Designing a nanobody against a UPF0033 domain-containing protein

The target is a UPF0033 domain-containing protein: MTATGDPFPQPAKTLDCVGLYCPEPVFRTREEITSVPVGQILEVLADDPASESDIKSWAKHAGHELISIEKVKGGFRFLIRRLV

The starting nanobody, numbered sequentially along its chain: EVQLVESGGGLVQPGRSLTLSCAASGFTSDDTWSGWYRQAPGKQRELVAAILVDVTFYADSVKGRFTISRDNAKNSIYLQMNSLRPEDTALYYCARQQYLSLTEYKTYWGQGTQVTVSS

Here is the predicted structure of the unmutated complex.
């Protein structure tokens, strides 16, 4: 159930990596996902072009599910489900 | 311009099925939440079902009876409503997020399609 005035479920956390360069976005993603309950979603926002491959590769090796990478105005939006 | 057009509502007897459709156009982000809300007379609008890629959410009152699905090729979402009950009678709204930038999004709403379940 969503909060009042928010029509849809929210990710458990959103990590803002805008303005950060490789390897900082993937490093912060690795740290932040430990605070997301298993089974829930971490959203990551990043604008460094290297982040797409870095975060994809990290999620695979860490055993998490990369639900989506979407390019939007200003960068990339990642949805990662914590599995372990 | 973004647009959401619902269809598939109608009058049906209890126990029957309906499929609602919501066709989207003008959206530039595909991996955002979309779904169905409903509002019955005298009640607050409530989230019925939502979908994000393959992640789904259902209100407790419809679990096991309703199924949300998405067809990206048709830019549409659907709500299969089985075993309809009189308490499912409501105006059903499609809603979808559109990201304007990494940090800003807006939710767009259709005009609604009426579902009436009555003997």
């Amino acid at each position: 159930m969503t909060a009042t005035g928010d029509p849809f479920p929210q990710p458990a956390k959103t990590l803002d990596c805008v303005g950060l360069y490789c390897p900082e976005p993937v490093f912060r993603t690795r740290e932040e996902i430990t605070s997301v309950p298993v089974g829930q979603i971490l959203e990551v926002l990043a604008d460094d072009p290297a982040s797409e491959s870095d975060i994809k590769s990290w999620a695979k090796h860490a055993g998490h599910e990369l639900i989506s990478i979407e390019k939007v105005k200003g960068g990339f939006r990642f949805l990662i489900r914590r599995l372990v | 311009e973004v647009q959401l057009v619902e269809s598939g509502g109608g009058l049906v007897q209890p126990g029957r099925s309906l499929t609602l459709s919501c066709a989207a156009s003008g959206f530039t982000s595909d991996d955002t939440w979309s779904g169905w809300y409903r509002q019955a007379p005298g009640k607050q609008r409530e989230l019925v079902a939502a979908i994000l890629v393959d992640v789904t959410f259902y209100a407790d009152s419809v679990k096991g009876r309703f199924t949300i699905s998405r067809d990206n090729a048709k830019n549409s979402i659907y709500l299969q409503m089985n075993s309809l009950r009189p308490e499912d009678t409501a105006l059903y709204y499609c809603a979808r997020q559109q990201y304007l930038s990494l940090t800003e999004y807006k939710t767009y709403w259709g005009q609604g399609t009426q579902v009436t379940v009555s003997s």

All structures and binding effects here are predicted by computation, not measured in a laboratory.

Variant 1. The binder's Leu52 rests on target Leu79, while its Leu102 nestles against target Leu45, Val72 and Gly74 to Phe76. Does phenylalanine in place of both leucines improve or spoil binding? Result: It spoils predicted binding badly, and the starting design remains the current lead. No reliable binding pose emerges, perhaps because one or both sites suit a smaller side chain.

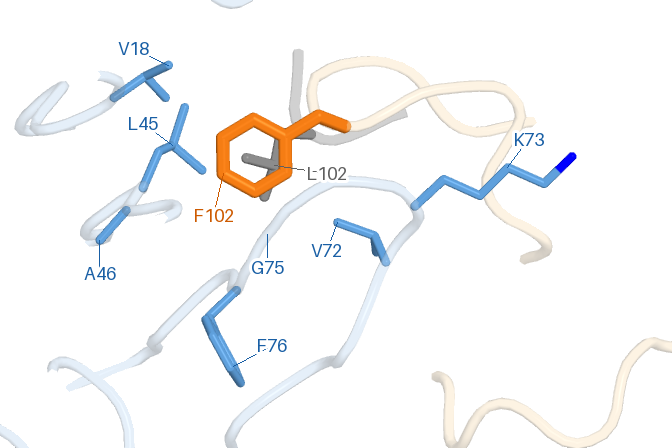
Phenylalanine in place of binder Leu102 near target Leu45, Val72 and Phe76, with the old side chain gray, the new one orange and target residues blue. Each close-up shows one of several predicted models, with close polar atoms joined by dashes; the text goes by what most predictions agree on, which may be fewer bonds.

Variant 2. Binder Ser101 only grazes target Val72 and Lys73. With methionine in place of Ser101, and phenylalanine again in place of Leu52 against target Leu79, do we lose affinity? Result: Yes, predicted affinity falls sharply. The binder cannot be placed with confidence even with Leu102 intact, casting suspicion on the shared Phe52.

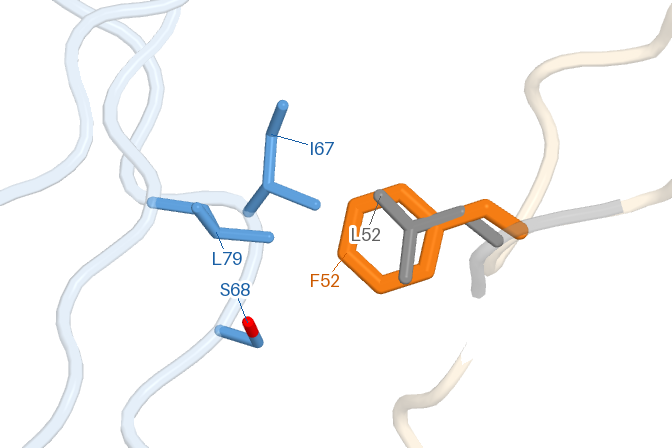
Phenylalanine in place of binder Leu52, near target Ile67, Ser68 and Leu79.

Variant 3. Binder Ser29 brushes target Glu70, Val53 leans on target Ile67, and Tyr99 hydrogen-bonds to target Glu43 while lying against target Arg77. Do glycine in place of Ser29, isoleucine in place of Val53 and histidine in place of Tyr99 push affinity up or down? Result: Far down, by prediction. Without a dependable pose, the contacts cannot tell us why.

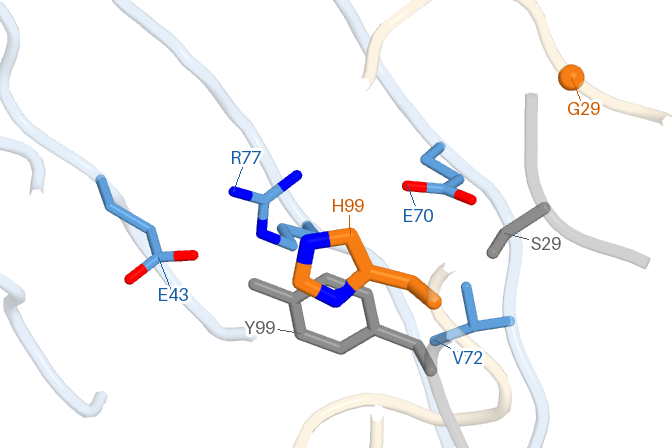
Histidine in place of binder Tyr99 and glycine in place of Ser29, near target Glu43, Glu70 and Arg77.

Variant 4. Binder Ala95 sits against target Phe8, and Leu100 scarcely reaches target Lys73. Would you expect lysine in place of Ala95 and isoleucine in place of Leu100 to help engagement? Result: No, they are predicted to hinder it greatly. No convincing complex forms; a long, charged lysine plausibly fits poorly where a methyl group meets an aromatic ring.

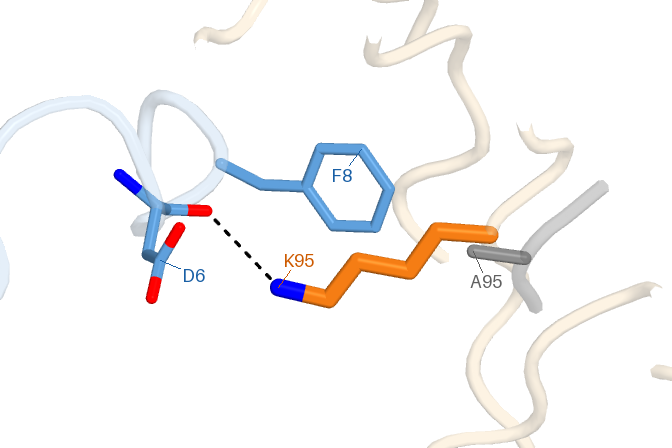
Lysine in place of binder Ala95, near target Asp6 and Phe8.

Variant 5. The binder's Asp30 and Asp31 make backbone hydrogen bonds with target Glu70, close to its negative charge; Asp31 also bonds to target Ser68 and Arg77. Should we prioritize threonine in place of Asp30 and serine in place of Asp31? Result: Yes, predicted binding rises, and this becomes the current lead. The backbone bonds survive, though the Ser68 bond goes, as does binder Tyr99's bond to target Glu43. Relief of charge repulsion probably outweighs those losses.

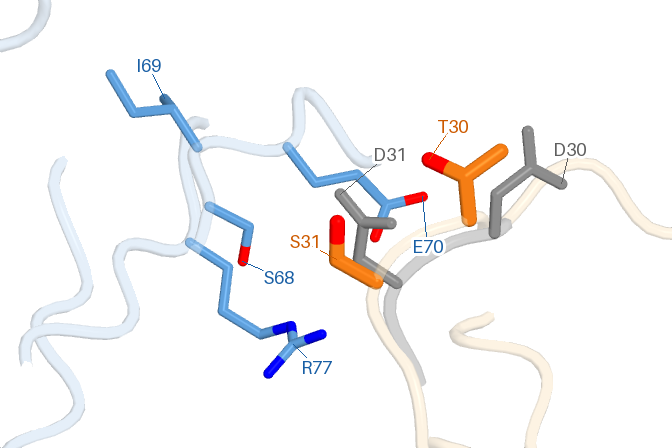
Threonine in place of binder Asp30 and serine in place of Asp31, near target Ser68, Glu70 and Arg77.

Variant 6. Binder Gly35 and Arg96 both skim target Phe8. Do serine in place of Gly35 and asparagine in place of Arg96 tend to improve or spoil binding? Result: They tend to spoil it, as modelled. Ser35 gains packing against Phe8, but Asn96 has no lasting contact, and binder Thr30 and Ser31 lose their backbone bonds to target Glu70. That disturbance may cost more than the packing earns.

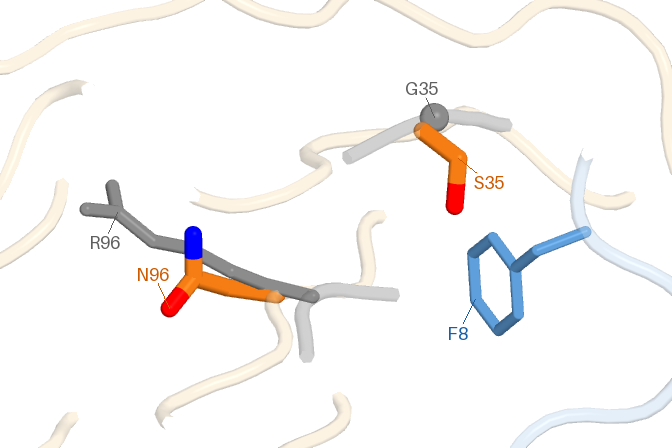
Serine in place of binder Gly35 and asparagine in place of Arg96, near target Phe8.

Variant 7. Binder Tyr99 lies against target Arg77, while Ser101 lightly touches target Val72 and Lys73. With glycine in place of Tyr99 and tyrosine in place of Ser101, do we lose affinity? Result: Yes, computed affinity falls. Tyr101 meets target Lys73 and Gly74, and binder Tyr105 engages Arg77, but Gly99 holds nothing. The new contacts apparently cannot make up for the missing ring.

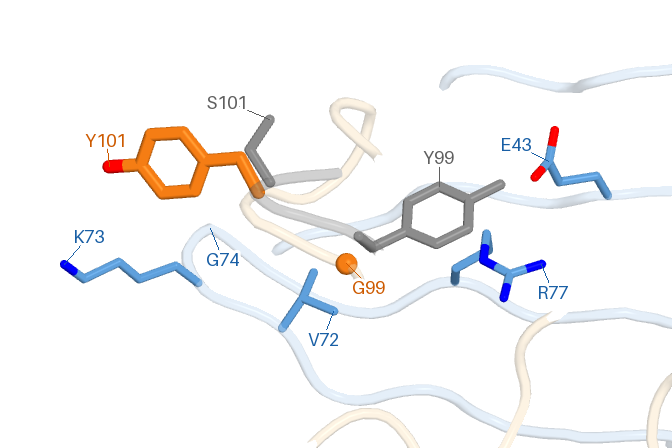
Glycine in place of binder Tyr99 and tyrosine in place of Ser101, near target Lys73, Gly74 and Arg77.

Variant 8. Binder Asp54 has no steady partner, though it lies near target Glu65 in the starting design, and Gln97 rests on target Phe8. Which way do serine in place of Asp54 and glutamate in place of Gln97 push affinity? Result: Up, by prediction, and both enter the current lead. Ser54 hydrogen-bonds to Glu65, Glu97 keeps the Phe8 contact, and binder Tyr37 gains packing with target Met1. Offering an acid a hydroxyl instead of another acid is the likeliest benefit, though neither substitution is tested alone.

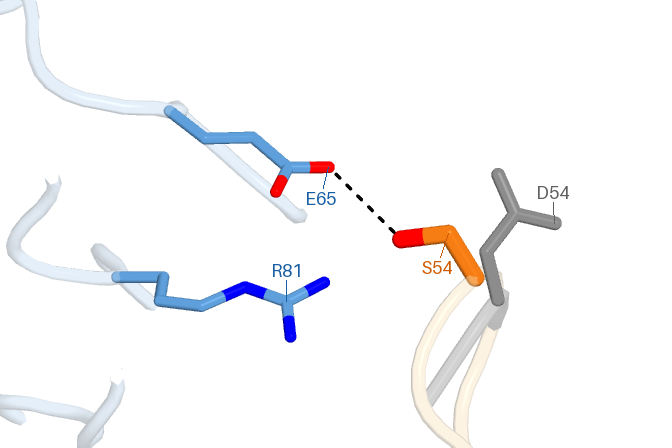
Serine in place of binder Asp54, near target Glu65 and Arg81.

Variant 9. Binder Ser34 and Arg96 have only glancing contact with target Phe8. Would you expect arginine in place of Ser34 and phenylalanine in place of Arg96 to help? Result: No, they are expected to hinder engagement. Neither gains a hold, and binder Thr30 and Ser31 lose their backbone bonds to the target. Both replacements of Arg96 accompany such losses, so it may support that loop indirectly.

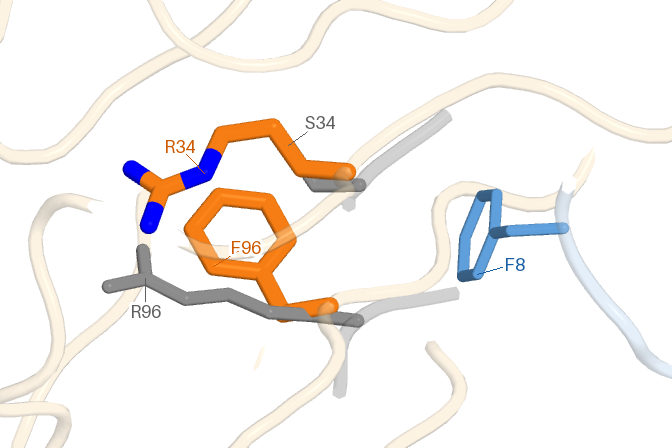
Arginine in place of binder Ser34 and phenylalanine in place of Arg96, near target Phe8.

Variant 10. Binder Val55 brushes target Ile41, Ile67 and Arg81, as Ser101 does target Val72 and Lys73. Should we prioritize alanine in place of Val55 with leucine in place of Ser101? Result: No, predicted binding falls steeply. Ala55 no longer reaches Ile67, while Leu101 settles against Lys73. These modest changes do not explain so large a drop.

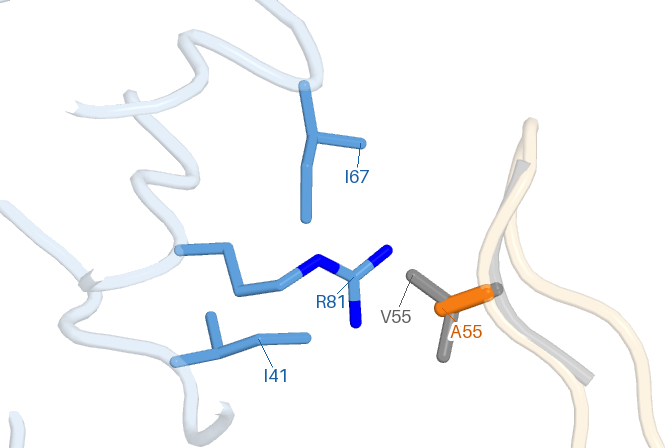
Alanine in place of binder Val55, near target Ile41, Ile67 and Arg81.

Variant 11. Binder Gly35 grazes target Phe8, and Val53 presses against target Ile67. Do serine in place of Gly35 and threonine in place of Val53 improve or spoil binding? Result: They spoil predicted binding severely, leaving no trustworthy pose. Threonine keeps valine's shape but may bring an unwelcome hydroxyl to a hydrophobic contact; Ser35 could also contribute.

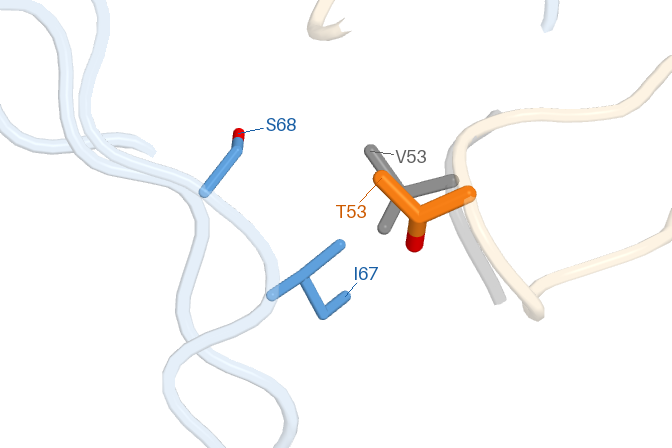
Threonine in place of binder Val53, near target Ile67 and Ser68.

Variant 12. Binder Ser34 hardly touches target Phe8, while Leu52 sits on target Leu79. With isoleucine in place of Ser34 and phenylalanine in place of Leu52, do we lose affinity? Result: Yes, modelled affinity falls a long way. Phe52 reaches target Ile67 as well as Leu79, but binder Ser31 loses its backbone bond to target Glu70, and binder Tyr37 releases target Met1. The larger ring may unsettle the wider fit.

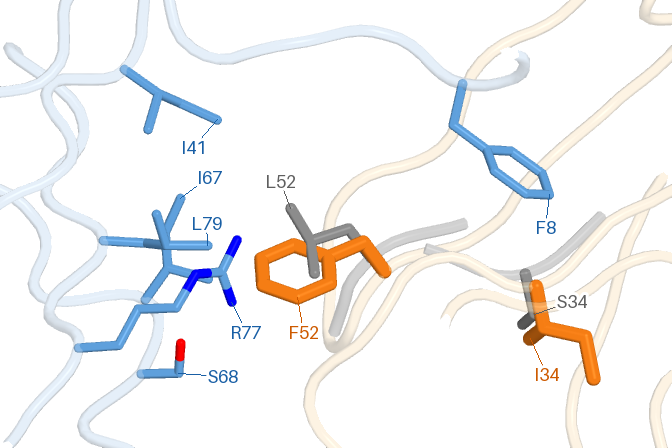
Phenylalanine in place of binder Leu52 and isoleucine in place of Ser34, near target Phe8, Ile67 and Leu79.

Variant 13. Take the same binder positions, by target Phe8 and Leu79. Do alanine in place of Ser34 and isoleucine in place of Leu52 push affinity up or down? Result: Far down, as computed. Ile52 still meets Leu79 and Ala34 still skims Phe8, yet binder Tyr37 again loses target Met1. Leucine's particular shape may matter, although losing Ser34 could matter too.

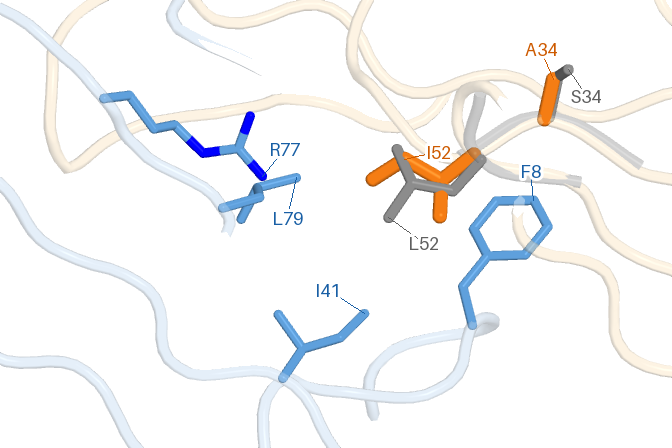
Isoleucine in place of binder Leu52 and alanine in place of Ser34, near target Phe8, Ile41 and Leu79.

Variant 14. Binder Ser29 just reaches target Glu70, and Ala95 abuts target Phe8. Would you expect tyrosine in place of Ser29 and methionine in place of Ala95 to help engagement? Result: No, they are predicted to hinder it severely. No credible pose appears, as with lysine at position 95, suggesting limited room beside Phe8 without clearing Tyr29.

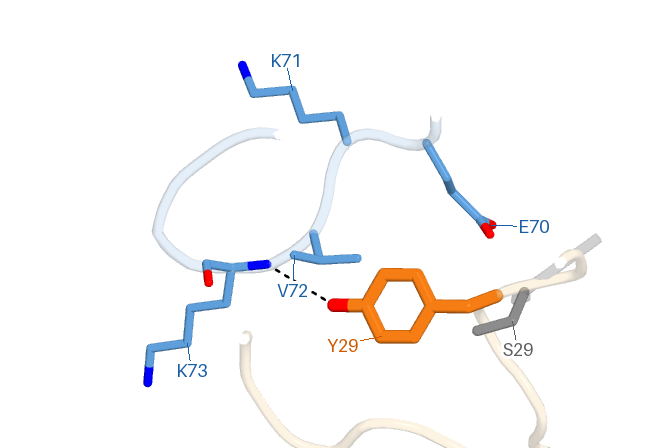
Tyrosine in place of binder Ser29, near target Glu70, Lys71, Val72 and Lys73.

Variant 15. Binder Leu52 and Ala95 rest on target Leu79 and Phe8 respectively, while Thr103 brushes target Leu45. Should we prioritize valine in place of both Leu52 and Ala95, with leucine in place of Thr103? Result: No, predicted binding drops heavily. Val95 and Leu103 keep the old contacts, but the shorter Val52 scarcely reaches Leu79, a plausible source of the loss.

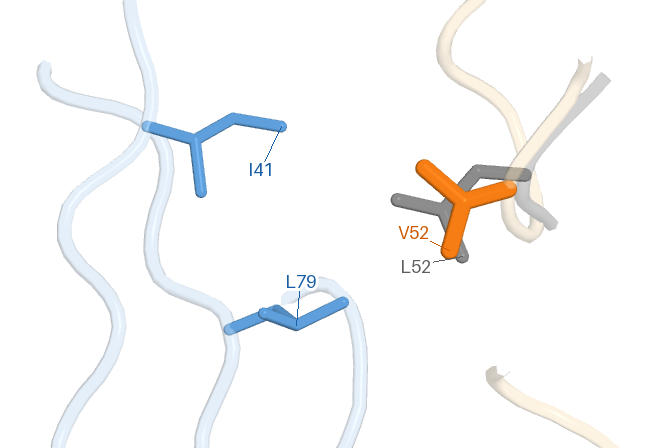
Valine in place of binder Leu52, near target Ile41 and Leu79.

Variant 16. Binder Thr30 and Ser31 make backbone bonds to target Glu70, and Glu97 lies against target Phe8. Does aspartate in place of both Thr30 and Ser31, with glutamine in place of Glu97, improve or spoil binding? Result: It greatly spoils predicted binding. Asp31 regains its bond to target Ser68 and Gln97 keeps Phe8, but binder Tyr37 loses target Met1. Returning acids to the neighbourhood of Glu70 probably hurts, though position 97 may share responsibility.

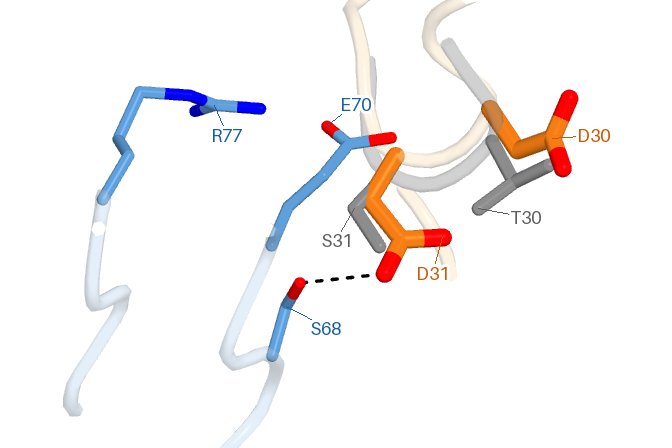
Aspartate in place of binder Thr30 and Ser31, near target Ser68, Glu70 and Arg77.

Variant 17. Binder Thr32 makes marginal contact with target Arg77, Leu100 with target Lys73, and Tyr105 with target Asp6 and Gln10. With valine in place of Thr32, tyrosine in place of Leu100 and arginine in place of Tyr105, do we lose affinity? Result: No, we gain predicted affinity, and this becomes the current lead. Arg105 forms a salt bridge with Asp6 and a hydrogen bond to Gln10, and binder Ser101 settles against Lys73. Val32 and Tyr100 stay peripheral, so the charge pairing is a likely explanation, though it is not isolated.

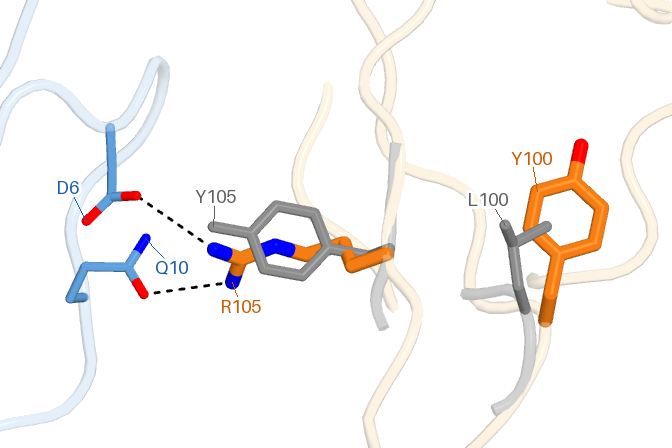
Arginine in place of binder Tyr105 and tyrosine in place of Leu100, with target Asp6 and Gln10.

The best design overall combines the substitutions of variants 5, 8 and 17. It has a confidently modelled interface and is predicted to bind far better than the starting nanobody.

Its sequence is: EVQLVESGGGLVQPGRSLTLSCAASGFTSTSVWSGWYRQAPGKQRELVAAILVSVTFYADSVKGRFTISRDNAKNSIYLQMNSLRPEDTALYYCAREQYYSLTERKTYWGQGTQVTVSS

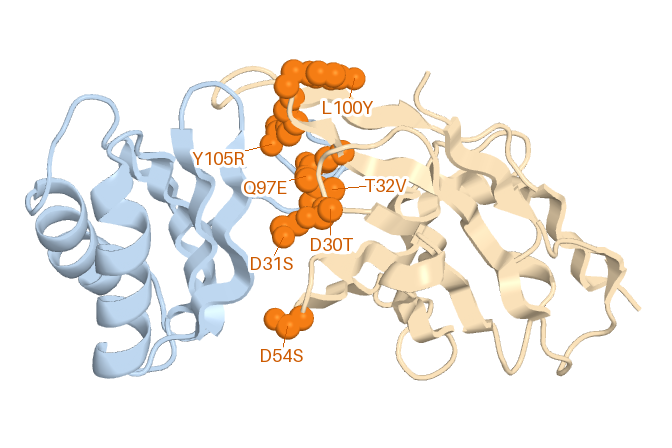
The whole final complex, with the target pale blue, the binder pale orange and side chains that differ from the start as orange spheres.

So what does this target want? The predictions favor preserving a closely fitted hydrophobic core. Binder Trp33, Tyr37, Leu47, Ala50, Phe57, Ala95, Glu97, Thr107 and Trp109 surround the target's Pro7, Phe8 and Pro9. Binder Leu52 and Val53 supply aliphatic partners for target Leu79 and Ile67, Tyr99 lays a ring against target Arg77, and Leu102 fits by target Leu45 and the turn from Val72 to Phe76.

Around that core, they favor small, neutral hydroxyl side chains at binder positions 30, 31 and 54, facing target Glu70 and Glu65, with the backbone bonds at 30 and 31 intact. They also favor arginine at 105, opposite target Asp6.

They disfavor acids facing those glutamates, anything larger than alanine at binder position 95, and replacing binder Leu52, Val53 or Tyr99. Changes at the binder's lightly engaged Ser29, Ser34, Gly35, Arg96 and Ser101 also consistently accompany losses. Because every variant combines substitutions, these preferences remain inferences about individual positions.